Engineer: The target is a fibrinogen C-terminal domain-containing protein from Arthropoda.

Target sequence: MEVIQRRRDFGEPRQNFTLSWDDYKKGFGDLEREFWFGNDFVHRMTSEEPYVLRVDLADFEGNRAYAQYSVFIVGSGEEGYPLKVEGYEGNGTDSLSAHSGSKFSTWDRDNDDAPECCPCAPAYGGGWWFYSCFESNLNGQFFPDPTENGYYQGIIWEHWKGDYSLASSEMKIRPKWFHSLMESGAFADAPADGDTATTTPWWVGLGISPVPDP

Starting minibinder: MSEKEMELFEEFMRLKREVLLKYPGDDPFYSGDEEKSRKSTTAKKIYELKKEFFKKVEKLKKQ

Structure prediction before any mutation:
């Protein structure tokens, strides 16, 4: 699997998620802490083959929820990185399917469905697939006290906790062929460990030559 | 993305596919437990590939 977004309390200094279109395009943050992978990379992954999305959520009281989507596609930057999600399953109550078909917006690029006077991204913070405005926003400001967030500010999953800023979120993707294979049980008894006798990963020490063509 | 960035990304994707094929049995997709995710052979190898990819991309930005 590939983690494309992480939010969690790692203490100060906190990663700023109220960033520009170009920042969300390229990705930002620290892979060991909070980050956004980058819309160009996510677009490339999800346009080359089918992907499944899983969202894992936690509150400050140790409760967890998840949402999973059997279809996850992010369109090109020229199209505004439109989101497509389908096939919800989970216990967090779906707060992303309503965003399907919406373009990505940041404070400096308004692609939402709200009136021009009232852009969603500056109002609620972060970059997200805002429509008018959202049922979820996982890229809002982090609030260590979830009830001191202000009106729908923070890390929000409406149909789980409402106006409550979550303690953590994680967006994870994997190829659908691999997801289907894992769910079929075809590798249920596959060894968890790799071969230790020849444990040098095959990519270490190889020239990365096969750009297969052009 | 620049042409060089694209080449780095495509190589990352190729290497990731090979990890998935070699170590399919312990992908931590359903685990919200980050400690278990970090202990997974599949997750560990993909994390190192991603780390190397971003190091190379960062190097391009400084040029």
């Amino acid at each position: 699997m590939e983690v494309i977004q992480r939010r969690r309390d790692f203490g100060e200094p906190r990663q700023n998620f109220t960033l520009s279109w170009d920042d969300y395009k390229k990705g930002f943050g620290d892979l060991e802490r909070e980050f956004w992978f980058g819309n160009d990379f996510v677009h490339r992954m999800t346009s080359e083959e089918p992907y499944v999305l899983r969202v894992d959520l936690a509150d400050f009281e140790g409760n967890r929820a998840y949402a999973q989507y059997s279809v996850f596609i992010v369109g090109s930057g020229e199209e505004g990185y439109p989101l497509k999600v389908e096939g919800y399953e989970g216990n967090g109550t779906d707060s992303l399917s309503a965003h399907s078909g919406s373009k990505f917006s940041t404070w400096d690029r308004d692609n939402d469905d709200a009136p021009e006077c009232c852009p969603c991204a500056p109002a609620y913070g972060g970059g997200w697939w805002f429509y008018s405005c959202f049922e979820s926003n996982l890229n809002g400001q982090f609030f260590p006290d979830p009830t001191e967030n202000g009106y729908y500010q923070g890390i929000i999953w409406e149909h789980w906790k409402g106006d409550y800023s979550l303690a953590s979120s994680e967006m994870k993707i994997r190829p659908k062929w691999f997801h289907s294979l894992m769910e079929s049980g075809a590798f249920a008894d596959a060894p968890a460990d790799g071969d230790t006798a020849t444990t040098t990963p095959w990519w270490v020490g190889l020239g990365i030559s096969p750009v297969p063509d052009p | 993305m620049s042409e060089k960035e694209m080449e780095l990304f495509e190589e990352f994707m190729r290497l990731k596919r090979e990890v998935l094929l070699k170590y399919p049995g312990d992908d931590p997709f359903y685990s919200g437990d980050e400690e278990k995710s970090r202990k997974s052979t599949t997750a560990k190898k993909i994390y190192e590939l991603k780390k190397e990819f971003f190091k190379k991309v960062e190097k391009l930005k400084k040029q």

Analyst: All structures and binding changes here are a model's predictions, not experimental observations.

Engineer: Round 1 makes two swaps, L20Y and F29W. In the binder, helix 1's L20 rests on target P175 and F178, while loop residue F29 lies among target M1, V52, R54 and K172–R174. What happens?

Analyst: The pair is predicted to improve binding and becomes the working design. Y20 adds target W177 and a hydrogen bond to target M1's backbone. W29 reaches target L53 and gains hydrogen bonds with Q68 and R54. Larger aromatics with polar groups probably fill these sites better, though neither swap is isolated.

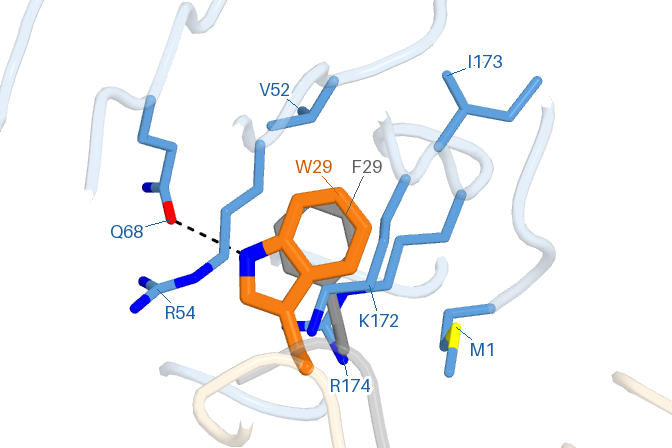
F29W near target R54, Q68 and K172, with the old side chain gray, the new one orange and target residues blue. Dashes in these pictures mark polar contacts in a single prediction; the discussion ignores those that don't recur across predictions.

Engineer: Round 2 tries R17V and K22F in helix 1. R17 forms a salt bridge with target E49, and K22 touches target T196.

Analyst: This underperforms badly in silico and is dropped. V17 meets target W177 and F178, and F22 meets P201 and W203, but the binder shifts and its F9 loses target R44 and M45. The new hydrophobic contacts may come at the cost of helix 1's seating.

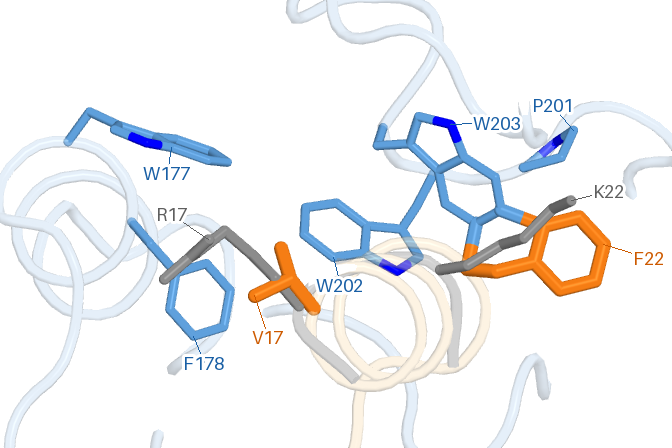
R17V and K22F near target W177, F178 and W203, with the old binder laid onto the new pose.

Engineer: Round 3 pairs E34I with A43S. E34, in helix 2, bridges to target R6 and R8 but sits near the like-charged E170. A43, in helix 3, grazes target M1.

Analyst: The predicted effect is positive, so both stay. I34 leans on target R8, S43 forms a backbone hydrogen bond with target M1, and the pose shifts, bringing binder F12 onto target F41 and M45. Relieved repulsion or the new seating could explain it.

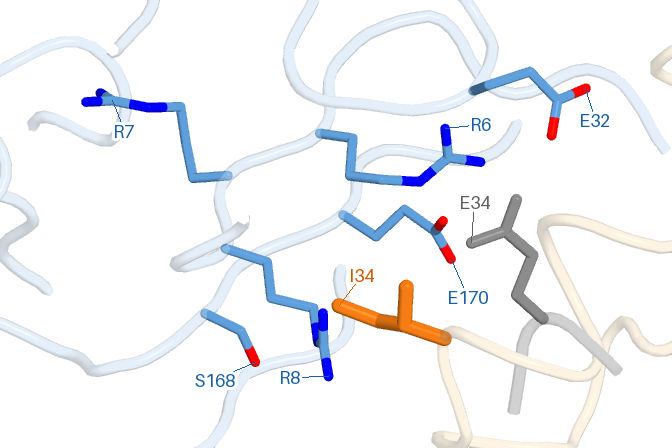
E34I beside target R6, R8 and E170.

Engineer: Round 4 is Y20M and R38D. Y20 now hydrogen-bonds to target E2 and contacts M1, R174, P175, W177 and F178. R38, in helix 2, touches target F10 and E32's backbone, close to the positive R8.

Analyst: They are predicted to impair binding severely, and neither is kept. M20 retains only target P175 and F178, while D38 scarcely reaches R6 and R8. Losing tyrosine's broad ring and hydroxyl is a likely cause, though the aspartate may contribute.

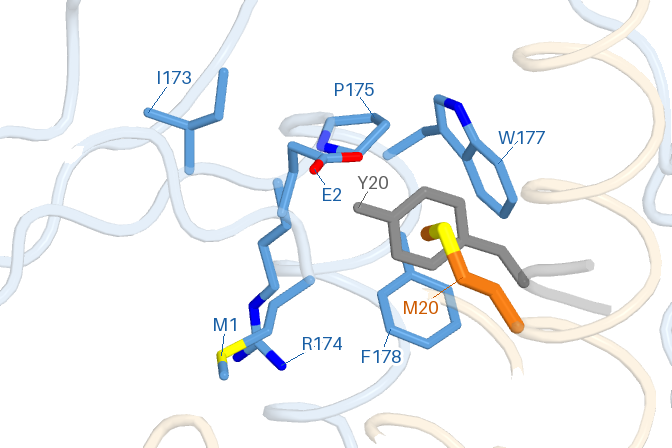
Y20M among target E2, P175, W177 and F178.

Engineer: Round 5 changes only I46, a helix 3 residue against target E2. How does I46L fare?

Analyst: It underperforms in silico, so isoleucine stays. Leucine just brushes target M1 and E2, and binder F12 loses target F41 and M45. The two side chains are the same size, so the position of the branch probably matters.

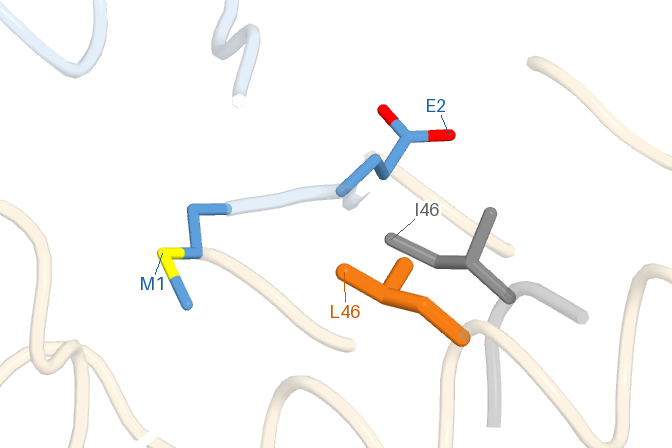
I46L beside target M1 and E2.

Engineer: Round 6 applies Y20L and W29F, restoring the starting residues. Y20 and W29 hydrogen-bond to target E2 and Q68, respectively.

Analyst: The reversal is predicted to be very harmful and is discarded. Both bonds vanish, L20 touches only target P175 and F178, and F29 gives up target L53 and the backbone bond to R54. This supports round 1, again for the pair together.

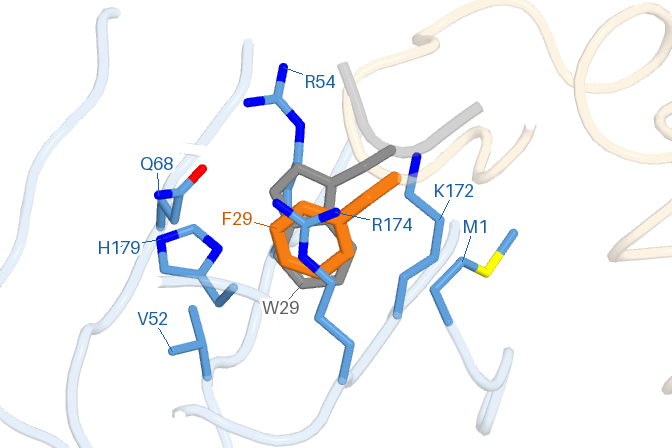
W29F among target V52, R54, Q68 and K172.

Engineer: Round 7 combines F9Y and R38W. F9, in helix 1, covers target F41, R44, M45 and E48. R38 still contacts target F10 and E32.

Analyst: The predicted effect is strongly negative, so the working design stands. Y9 loses target M45 and E48, and W38 touches only E32. A hydroxyl may suit the greasy patch around M45 poorly, or tryptophan may be too bulky at 38.

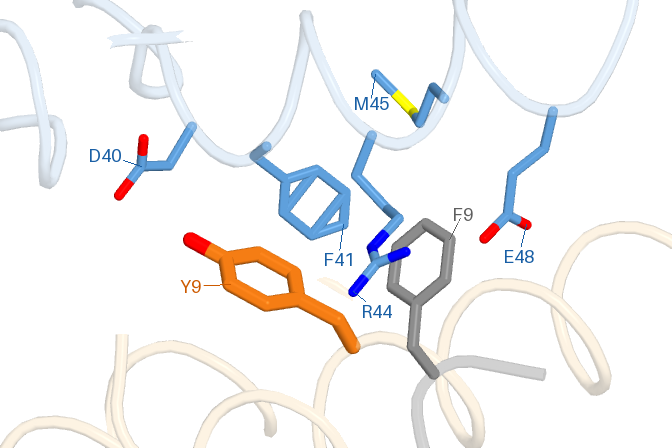
F9Y near target F41, R44, M45 and E48.

Engineer: Round 8 is T42I, in helix 3. The threonine hydrogen-bonds to target M1's backbone.

Analyst: It outperforms the working design in silico and is adopted. I42 loses that bond and only skims target M1 and F178, while binder R38 gains a salt bridge to target E32. A nonpolar side chain may suit those neighbours, but the contacts don't clearly explain the gain.

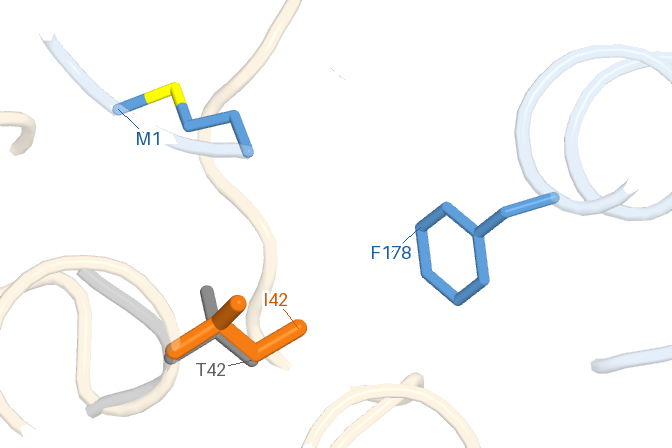
T42I near target M1 and F178.

Engineer: Round 9 brings Y30Q and F53M. Loop residue Y30 hydrogen-bonds to target E183 and, through its backbone, to R54. F53, in helix 3, rests on target F41.

Analyst: They are predicted to be harmless but no help, and are not kept. Q30 loses the bond to target E183 but preserves the one to R54, and M53 still meets F41. Neither aromatic ring seems essential.

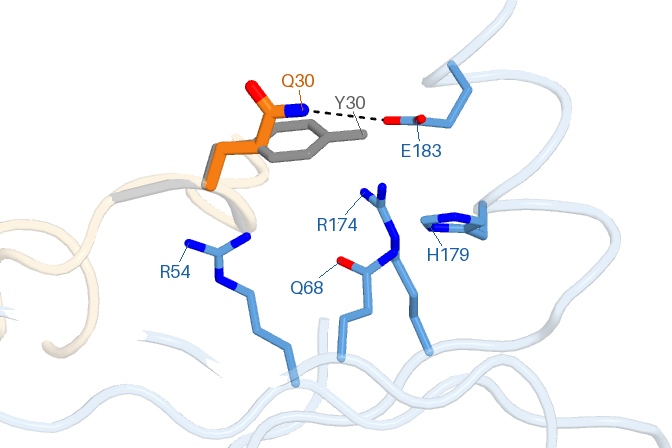
Y30Q near target R54 and E183.

Engineer: What about P28G in round 10? This loop proline sits against target M1.

Analyst: It is predicted to impair binding sharply, so proline remains. G28 trades that contact for a backbone hydrogen bond to target K172, and binder F12 slips off target F41 and M45. Proline probably stiffens the loop that presents W29, whereas glycine lets it flex.

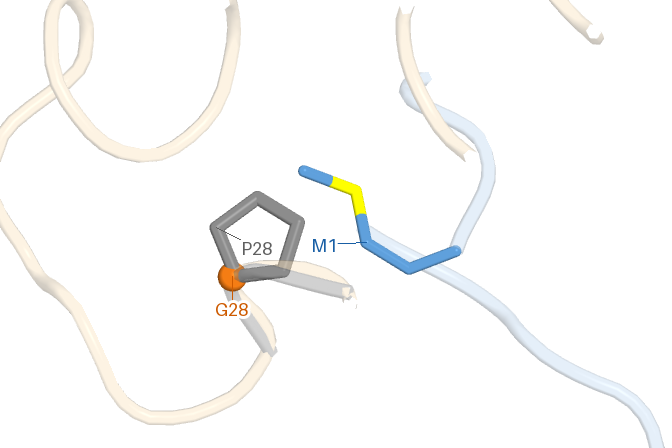
P28G beside target M1.

Engineer: Round 11 makes the loop swaps P24A and G32S. P24 touches target F178, F187 and W202. G32 has only faint contact with target D56 and R64.

Analyst: The predicted effect is neutral, and the working design is unchanged. A24 contacts just target F178 and M182, while S32 hydrogen-bonds to D56 and R64. A loss and a gain may cancel, or both may be minor.

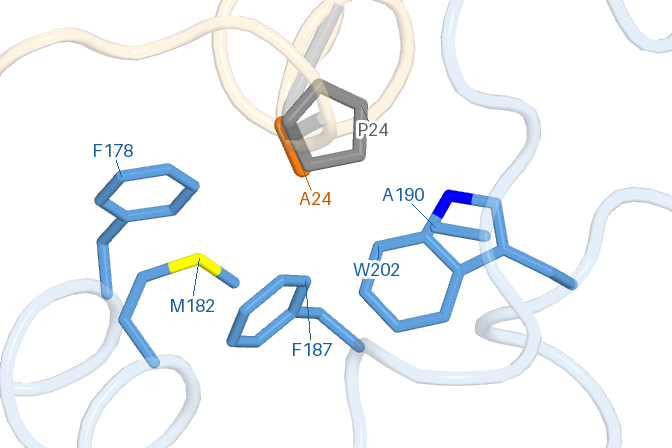
P24A near target F178, M182, F187 and W202.

Engineer: Round 12 tests R38L and F54E. R38 bridges to target E32 and touches F10, but remains near R8. F54, in helix 3, lies against target F41.

Analyst: The pair is predicted to be helpful and carries forward. L38 nestles against target R6, F10 and E32, while E54 hardly reaches K26 and F41. Leucine plausibly removes repulsion while retaining the F10 contact that aspartate and tryptophan lacked. Every swap at 38 has a partner, however, so the credit is uncertain.

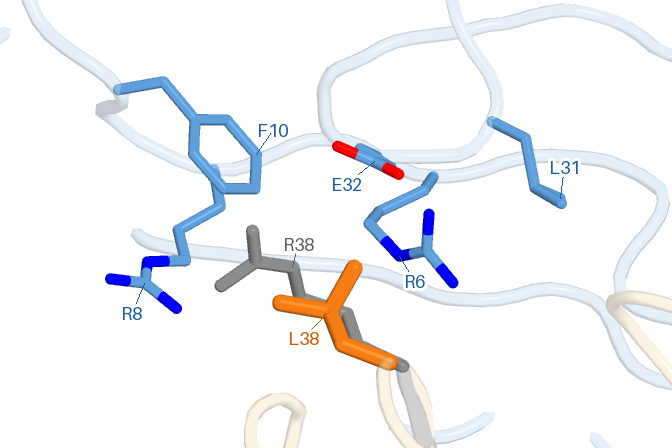
R38L among target R6, R8, F10 and E32.

Engineer: Round 13 is R17F with D33E. R17 now lies along target W177 and V211, and loop residue D33 is at the edge of target R64.

Analyst: Predicted binding is about level, so neither is retained. F17 keeps target W177 and meets S209 and P210, while E33 settles against R64. Position 17 apparently tolerates a hydrophobic residue, so losing arginine may not explain round 2 by itself.

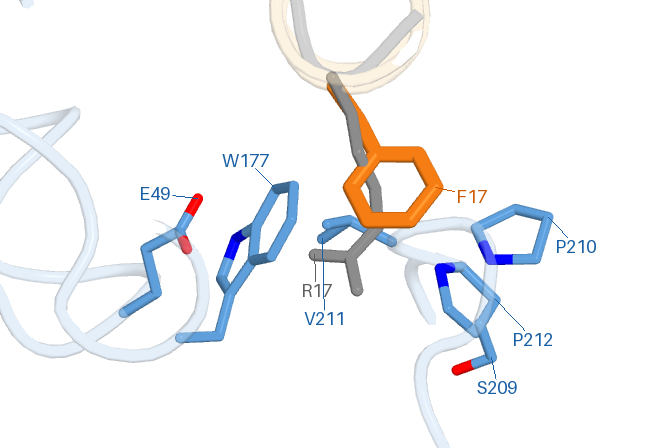
R17F near target W177, S209 and P210.

Engineer: Round 14 pairs G32Y with K50D. G32 remains just within reach of target D56 and R64. K50, in helix 3, contacts target F37 and F41 and hydrogen-bonds to F37's backbone.

Analyst: This underperforms by a wide margin in silico and is set aside. Y32 spreads over target D56 and R64–Y66, but D50 loses the hydrogen bond and approaches the negative target E2. Binder F9 also leaves target F41 and M45. Repulsion is a plausible cause, though tyrosine's bulk could matter too.

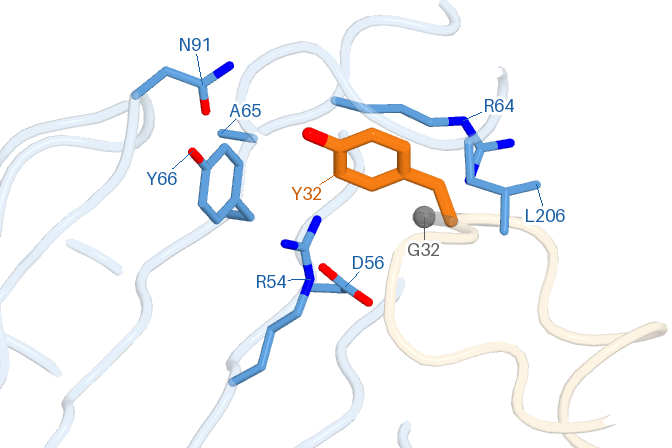
G32Y near target D56, R64, A65 and Y66.

Engineer: Round 15 is E35D, in helix 2. The glutamate forms a salt bridge with target R8.

Analyst: The swap is predicted to be harmless, with no benefit, so E35 stays. The shorter aspartate preserves the bridge, suggesting that either acid serves.

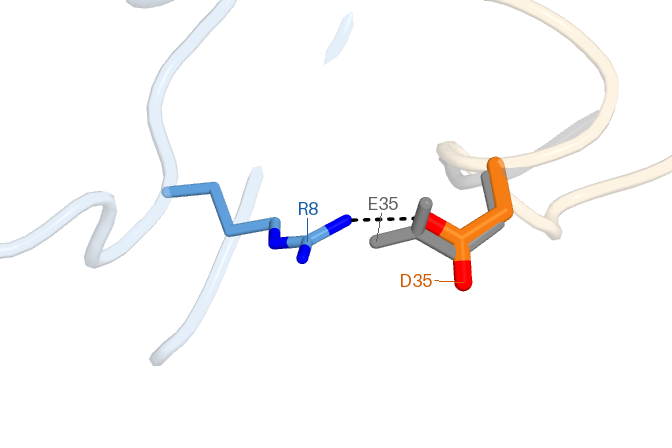
E35D beside target R8.

Engineer: Which design is best overall?

Analyst: The one from round 12, carrying L20Y, F29W, E34I, R38L, T42I, A43S and F54E. It far outperforms the start in silico, and its interface is modelled with confidence.

Final sequence: MSEKEMELFEEFMRLKREVYLKYPGDDPWYSGDIEKSLKSTISKKIYELKKEFEKKVEKLKKQ

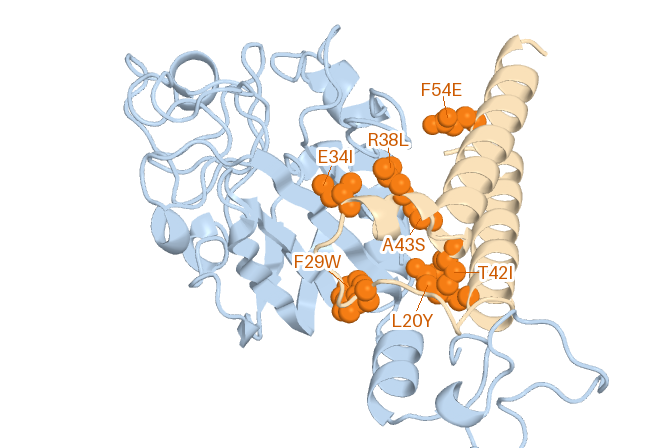
The final complex, with the target pale blue, the binder pale orange and side chains that differ from the start as orange spheres.

Engineer: What does this target want from a binder?

Analyst: The predictions favor large aromatics that can also hydrogen-bond: Y20 between target E2 and the P175–F178 patch, and W29 beside target R54, Q68 and K172, with a rigid P28 before it. They favor nonpolar cover of target F41 and M45 by binder F9 and F12, a contact weakened in many underperforming designs.

Aliphatic residues appear to suit binder positions 34 and 38, near target R6 and R8, and 42, near target M1. Isoleucine is preferred at 46, and K50 appears well placed against target F37. Positions 30, 35 and 53 tolerate the replacements tried.

The predictions argue against glycine at 28 and leucine at 46. On evidence from paired swaps only, they also discourage smaller residues at 20 and 29, tyrosine at 9 or 32, aspartate or tryptophan at 38, aspartate at 50, and V17 with F22. New local contacts often fail to help when the rest of the binder loses its seating.